User: What chemical problem does this site on bacterial L-fucose mutarotase pose for a nanobody?

Advisor: The site mixes nonpolar side chains on helices and strands with acidic and basic residues, so a binder must cover greasy surface without stranding charges. All structures and binding effects here are computed, and none of these nanobodies has been made or assayed.

User: Here are the sequences, numbered sequentially rather than by an antibody scheme.

Target: MPRLYYALDLRDDPAAIAEYEDWHRPGVVWPEVVASIRAAGIEDMEIFRTGNRLVMMVQVPDGYDAGSRRAADADNPRVQAWEGLMDRYQQRLPWARPGEKWVPMRGIFSLKEALAGSGTTPRSGGADG

Starting nanobody, our initial reference: QVQLVESGGGLVQTGDSLRLSCAASGRTFIIAAMGWFRQAPGKERELVAAISWSDGDTYYADFAKGRFTISRDNAKNMLYLRMSSLKPEDTAVYYCAAFITFLGFRLSPSADYWGQGTQVTVSS

Computed backbone of the complex, before any changes:
């Protein structure tokens, strides 16, 4: 169940930030956008804010084939309209590549990997592995 | 959904110029950015240049700066790469690539659509 993380800014304007948050409240976010997220095979999605900085988590199934699911999602005019609305509030990060809004984040630490790399070797008679 | 066809490759000499073209067709309104990649034999594919489809913002790899120019024609759905002062190390297959987004983000770390590539060979 891989989790993908992205960063983006909002314009540093308290009123714009409040409006952006209002658009994402349950019952306010467009049902077509929510349906499109599910149709893309996304298992979960969360957005967090601190100041004008956003972090988004996207969870997908193991072995997720983004290519085949892109085709189904890219044809939704309501999703395109939603993106146009979001553009009013969003501000690109300085290091965003051409065409990027949400910038992928690189993982720099994993507790699970650190614990696995601590020299744990499977032993007979117990947790073989 | 999006088809990409490159053209303009060929054999040239050191110091020559060459222009690559890429025709995009299909659902081109979903394209957020396009770019050129290249792959020399035995090497990993590398980004050469990219351009935002909406605002024309560009990126160039260090080896391309000052020698290569990426441009677009949105009305014709064409992407171009003008390469000048070509060197033997520029010899590679050049690929046109398109990046799409879903809700403003990419689910894949690589480009979403690729052309079949066009060979550029620069002789000494």
């Amino acid at each position: 169940m891989p989790r993908l993380y992205y960063a983006l800014d909002l314009r540093d304007d308290p009123a714009a930030i409040a409006e952006y948050e209002d658009w994402h409240r349950p019952g306010v976010v467009w049902p077509e956008v929510v349906a499109s997220i599910r149709a893309a095979g996304i298992e979960d999605m969360e957005i967090f804010r601190t100041g004008n900085r956003l972090v988004m988590m996207v969870q997908v199934p193991d072995g997720y084939d983004a290519g085949s699911r892109r085709a189904a999602d890219a044809d939704n005019p309501r999703v395109q309209a939603w993106e146009g609305l979001m553009d009013r509030y969003q501000q690109r990060l300085p290091w965003a590549r051409p065409g990027e809004k949400w910038v992928p984040m690189r993982g720099i630490f994993s507790l699970k990997e650190a614990l696995a790399g601590s020299g744990t070797t499977p032993r007979s008679g117990g947790a073989d592995g | 959904q999006v088809q990409l066809v490159e053209s303009g490759g060929g054999l040239v000499q050191t110091g020559d110029s060459l222009r690559l073209s890429c025709a995009a067709s299909g659902r081109t309104f979903i394209i957020a950015a396009m770019g050129w990649f290249r792959q020399a034999p035995g090497k990993e594919r590398e980004l050469v240049a990219a351009i935002s489809w909406s605002d024309g913002d560009t990126y160039y790899a260090d080896f391309a700066k000052g020698r290569f120019t990426i441009s677009r024609d949105n009305a014709k759905n064409m992407l171009y790469l003008r390469m000048s002062s070509l060197k033997p190390e520029d010899t590679a297959v050049y690929y046109c690539a398109a990046f799409i987004t879903f809700l403003g983000f990419r689910l894949s770390p690589s480009a979403d659509y690729w052309g079949q590539g066009t060979q550029v060979t620069v002789s000494s």

What does p.Leu107Tyr in CDR3 do?

Advisor: It is predicted to be harmful. Leucine packs against target Tyr64, and tyrosine keeps that packing while adding a hydrogen bond to it, so the contacts don't explain the loss.

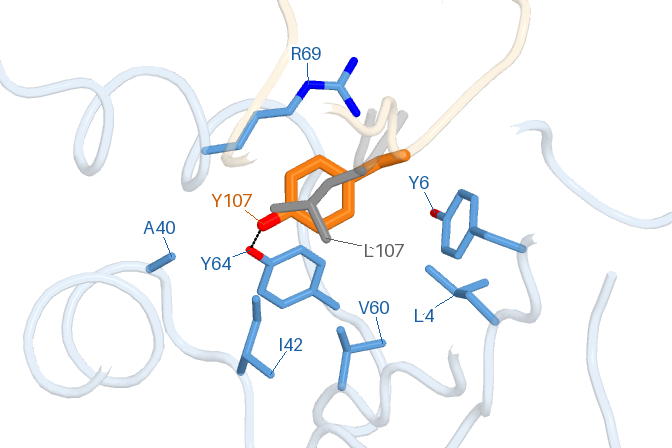
The change p.Leu107Tyr near target Tyr64, with the old side chain gray, the new one orange and target residues blue. The close-ups each come from a single predicted structure, whose polar contacts are dashed; a bond that most other predictions lack is treated as absent in the text.

User: And p.Phe102Tyr, also in CDR3?

Advisor: It is predicted to be harmless, with no clear gain, so the reference stays. Phenylalanine rests against target Ser36, Ile37, Ala40, Ile42 and Asp73. Tyrosine packs somewhat differently and hydrogen-bonds to Ser36 and the backbone of Ser36 and Ile37.

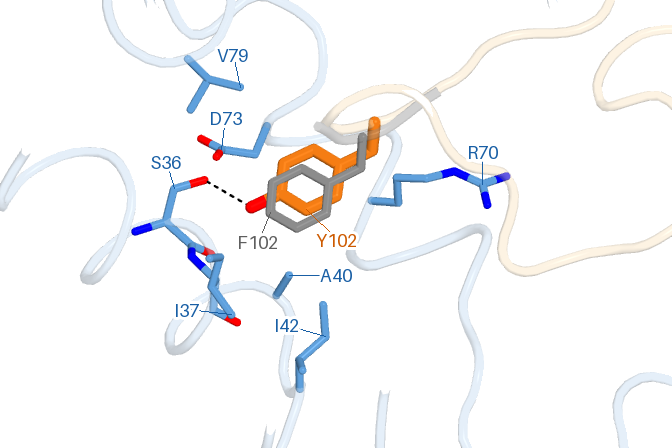
The change p.Phe102Tyr beside target Ser36, Ile37 and Ala40.

User: What about p.Asp57Ser in CDR2?

Advisor: Predicted affinity is about the same, and the change is not kept. Aspartate forms a salt bridge with target Arg92, whereas serine only grazes Arg92 and Pro98. That bridge seems dispensable.

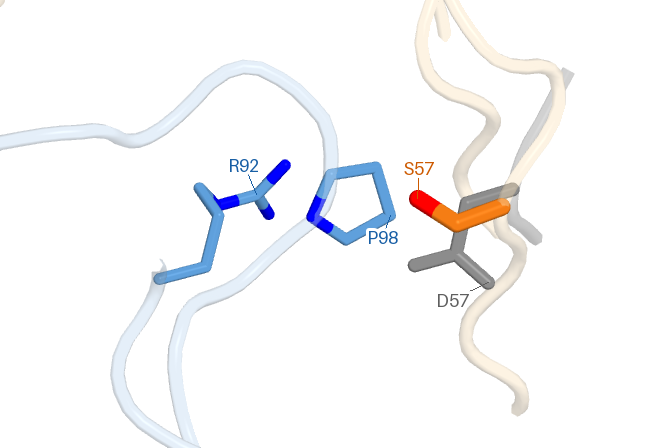
The change p.Asp57Ser near target Arg92 and Pro98.

User: How does p.Asp112Val in CDR3 fare?

Advisor: Predicted affinity decreases. Valine loses the salt bridge to target Arg70 and finds no lasting partner, while binder Arg106 ends up near the like charge of target Arg97. This bridge appears to matter more.

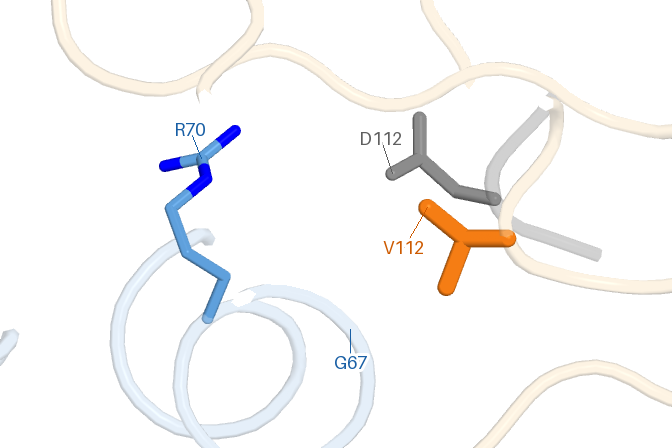
The change p.Asp112Val near target Gly67 and Arg70.

User: Suppose a candidate combines p.Ser52Arg in CDR2 with p.Arg106Lys in CDR3.

Advisor: The pair is computed to be strongly unfavorable. In the reference, Ser52 lies against target Pro98 and the backbone of Arg106 hydrogen-bonds to target Tyr6. The candidate has no reliable binding position, and this result alone cannot apportion blame.

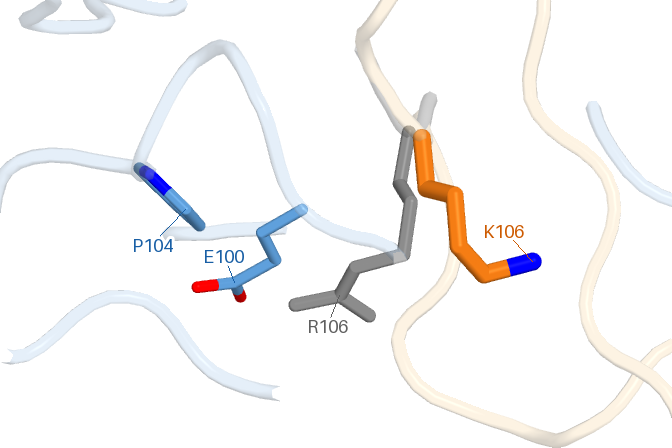
The change p.Arg106Lys near target Glu100 and Pro104.

User: What happens with p.Phe102Asp?

Advisor: The modelled interaction gets much weaker, and the nanobody's placement becomes uncertain. A plausible reason is that a small carboxylate cannot replace the ring against target Ile37, Ala40 and Ile42, and may repel target Asp73.

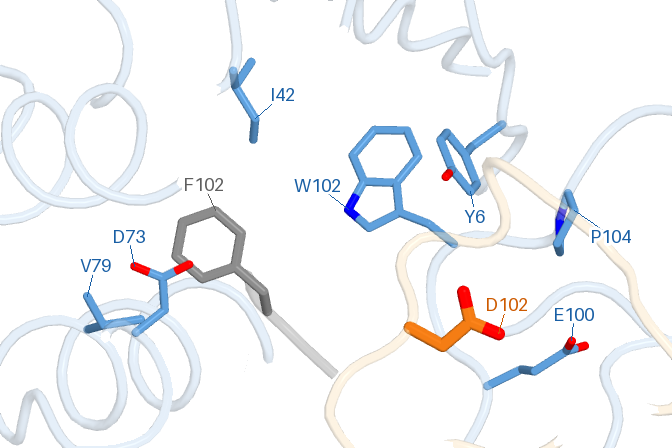
The change p.Phe102Asp near target Ile42, Asp73 and Val79, with the variant laid onto the earlier pose.

User: And p.Arg106His?

Advisor: It is predicted to impair binding. Histidine keeps the backbone hydrogen bond to target Tyr6, but binder Tyr59 loses its packing against target Arg97. The effect may be indirect.

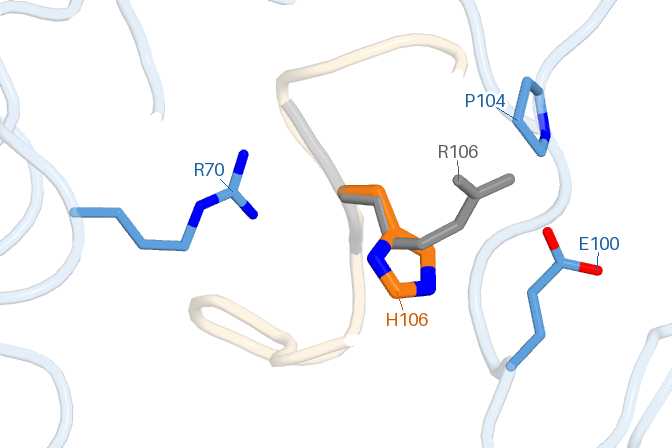
The change p.Arg106His near target Arg70, Glu100 and Pro104.

User: What does p.Ser52Arg do alone?

Advisor: Predicted affinity decreases sharply, with no dependable pose. Where serine fits against target Pro98, arginine is probably too bulky, and its charge may repel target Arg92. This change could account for the earlier pair's loss, leaving the lysine's effect unknown.

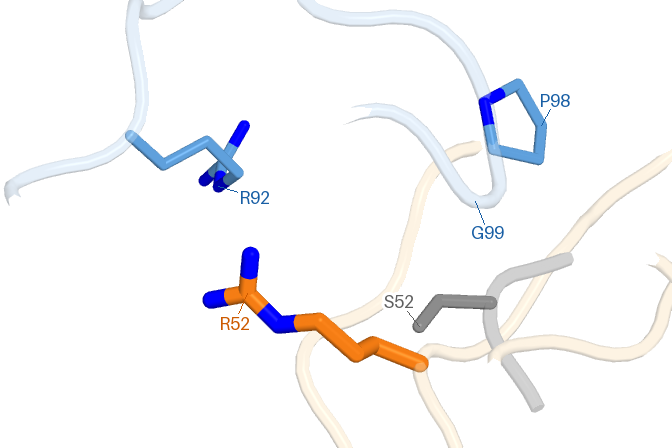
The change p.Ser52Arg near target Arg92, Pro98 and Gly99.

User: How about p.Phe29Val in CDR1?

Advisor: It is computed to be neutral and is not carried forward. Phenylalanine only brushes target Asp75 and Gln80, and valine brushes Gln80, so there is little to lose.

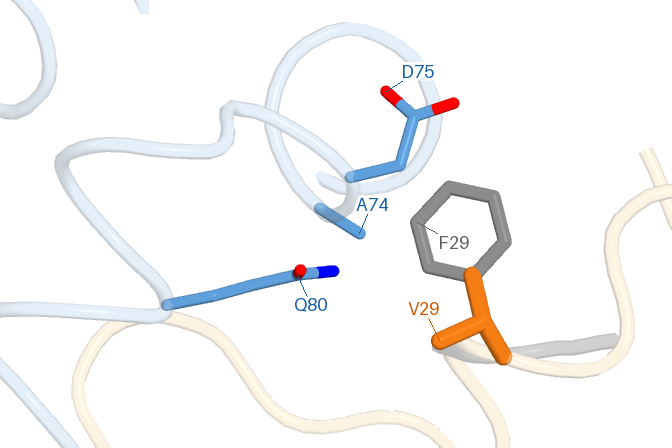
The change p.Phe29Val near target Asp75 and Gln80.

User: What comes of p.Phe102Thr?

Advisor: It is predicted to be very harmful, leaving no trustworthy pose. Threonine is uncharged, so losing the ring's broad contact with the target helix around Ile37 and Ala40 seems damaging enough by itself.

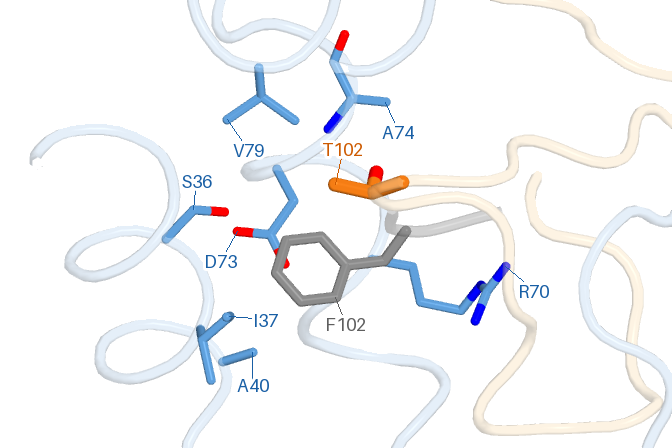
The change p.Phe102Thr near target Ser36, Ile37 and Ala40.

User: What about p.Phe105Ile together with p.Leu107Tyr, both in CDR3?

Advisor: Predicted affinity increases, and this candidate becomes the reference. Isoleucine keeps phenylalanine's packing on target Tyr6, Met56 and Trp102 but gives up Met45 and Val58. The nanobody shifts, and position 107 leaves target Tyr64 to pack on Ala71 and Ala72, hydrogen-bonding to the Ala71 backbone. Binder Arg27 loses its salt bridge to target Asp75.

Tyr107 alone is computed to be unfavorable, so the smaller residue at 105 may permit a pose that suits it. Without a candidate carrying only Ile105, their shares remain unclear.

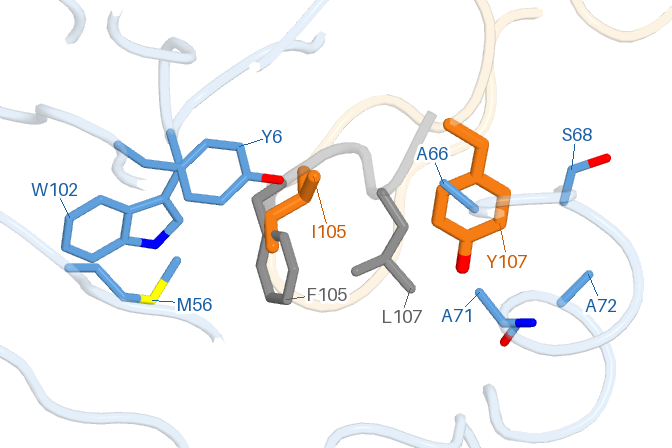
The changes p.Phe105Ile and p.Leu107Tyr among target Tyr6, Met56, Ala71, Ala72 and Trp102.

User: On that reference, what does p.Arg27Glu in CDR1 do?

Advisor: Predicted binding is roughly unchanged, so arginine stays. Its hydrogen bonds to the backbone of target Ala72 and Asp75 give way to a glutamate near the like charge of Asp75. The contacts don't explain this tolerance.

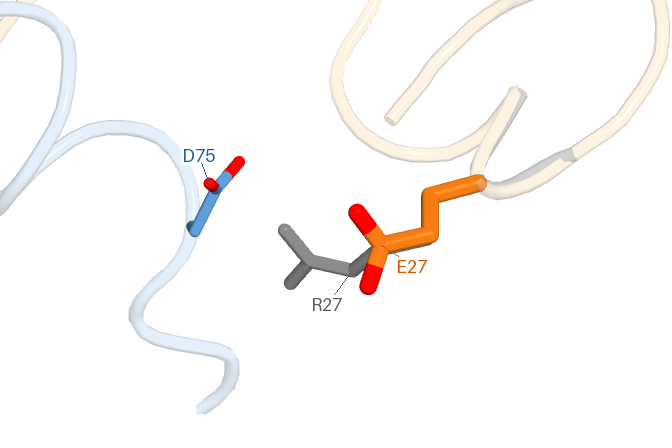
The change p.Arg27Glu near target Asp75, with the old binder laid onto the new pose.

User: And p.Ala33Gly in CDR1?

Advisor: It is predicted to be helpful, giving a new reference. Alanine packs on target Pro98, while glycine makes no stable contact. However, binder Ser52 and Ser108 gain hydrogen bonds to target Gly99 and Arg97 respectively, and binder Arg27 regains its salt bridge with Asp75. Removing the methyl group may let the target loop settle more snugly.

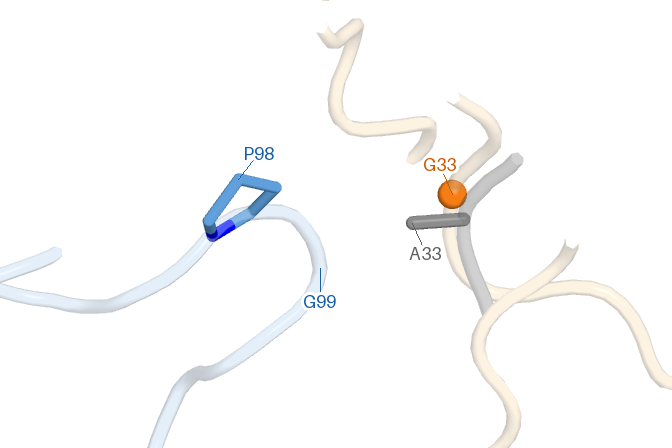
The change p.Ala33Gly beside target Pro98 and Gly99.

User: How does p.Phe102Leu compare?

Advisor: The modelled interaction gets weaker. Phenylalanine packs on target Ser36, Ala40 and Asp73, but leucine moves to Ala71, Ala74 and Asp75, and binder Arg27 loses its salt bridge. Hydrophobicity alone apparently cannot replace the ring.

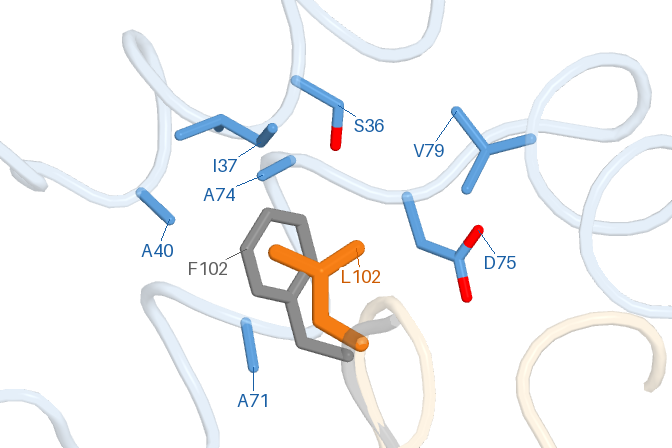
The change p.Phe102Leu among target Ser36, Ala40, Ala71, Ala74 and Asp75.

User: What does p.Phe102Tyr do on the current reference?

Advisor: It is predicted to improve binding and is carried forward. The ring keeps target Ala40 and Asp73 and adds Val79, while the hydroxyl hydrogen-bonds to Ser36 and the backbone of Ser36 and Ile37. The backbone of binder Thr101 also gains a bond to target Gln80. The same hydroxyl bonds bring no clear gain in the starting design, so the benefit seems to depend on the intervening changes.

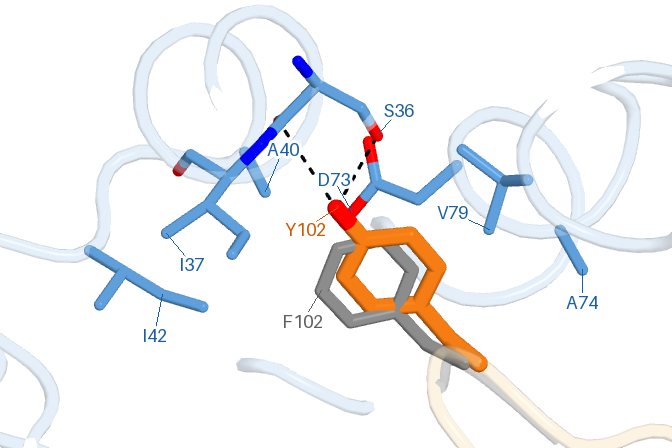
The change p.Phe102Tyr beside target Ser36, Ile37, Ala40, Asp73 and Val79.

User: What about p.Ser52Phe with p.Ile105Tyr?

Advisor: The combination is computed to be strongly unfavorable and is dropped. In the reference, Ser52 hydrogen-bonds to target Arg92 and the Gly99 backbone, and Ile105 packs on target Tyr6, Met56 and Trp102. The candidate has no credible pose. Either larger ring could crowd its site, but their effects cannot be separated.

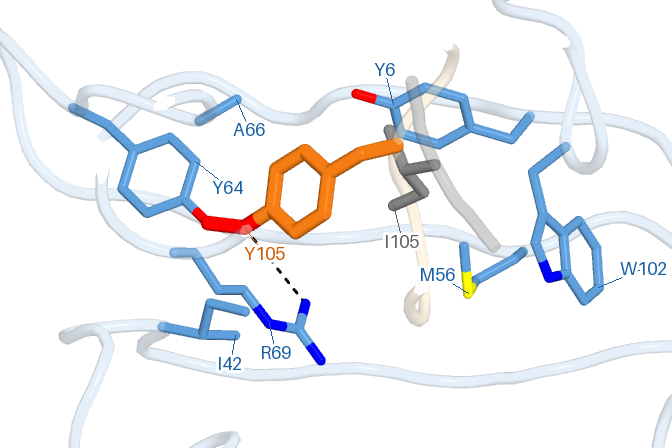
The change p.Ile105Tyr near target Tyr6, Met56 and Trp102.

User: Which design comes out best overall?

Advisor: The one carrying p.Ala33Gly, p.Phe102Tyr, p.Phe105Ile and p.Leu107Tyr. Its predicted binding is far stronger than the starting design's, and its interface is modelled with confidence.

Final nanobody: QVQLVESGGGLVQTGDSLRLSCAASGRTFIIAGMGWFRQAPGKERELVAAISWSDGDTYYADFAKGRFTISRDNAKNMLYLRMSSLKPEDTAVYYCAAFITYLGIRYSPSADYWGQGTQVTVSS

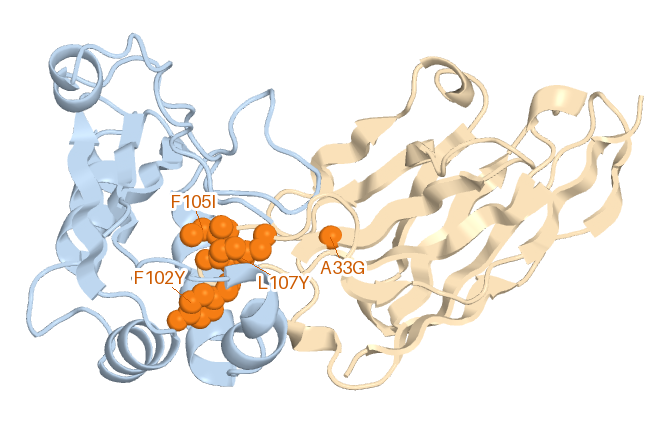
The whole final complex, with the target pale blue, the binder pale orange and side chains that differ from the start as orange spheres.

User: What does this target want from a binder?

Advisor: The predictions favor an interface built around CDR3. Binder position 102 needs an aromatic ring against the target helix bearing Ser36 and Ala40, preferably tyrosine once the other changes are present. Position 105 suits a nonpolar side chain against target Tyr6, Met56 and Trp102, with isoleucine favored alongside Tyr107, which finally packs on target Ala66 and Arg70. Asp112 is best kept for target Arg70, and arginine is preferred to histidine at 106.

Against the target's Pro98 loop, the predictions favor small residues: glycine at 33 and serine at 52. Binder positions 27, 29 and 57 tolerate the substitutions examined. The changes to avoid, according to the predictions, are arginine and possibly other bulky residues at 52, nonaromatic residues at 102, removal of the charge at 112, and Tyr107 without its partner change at 105.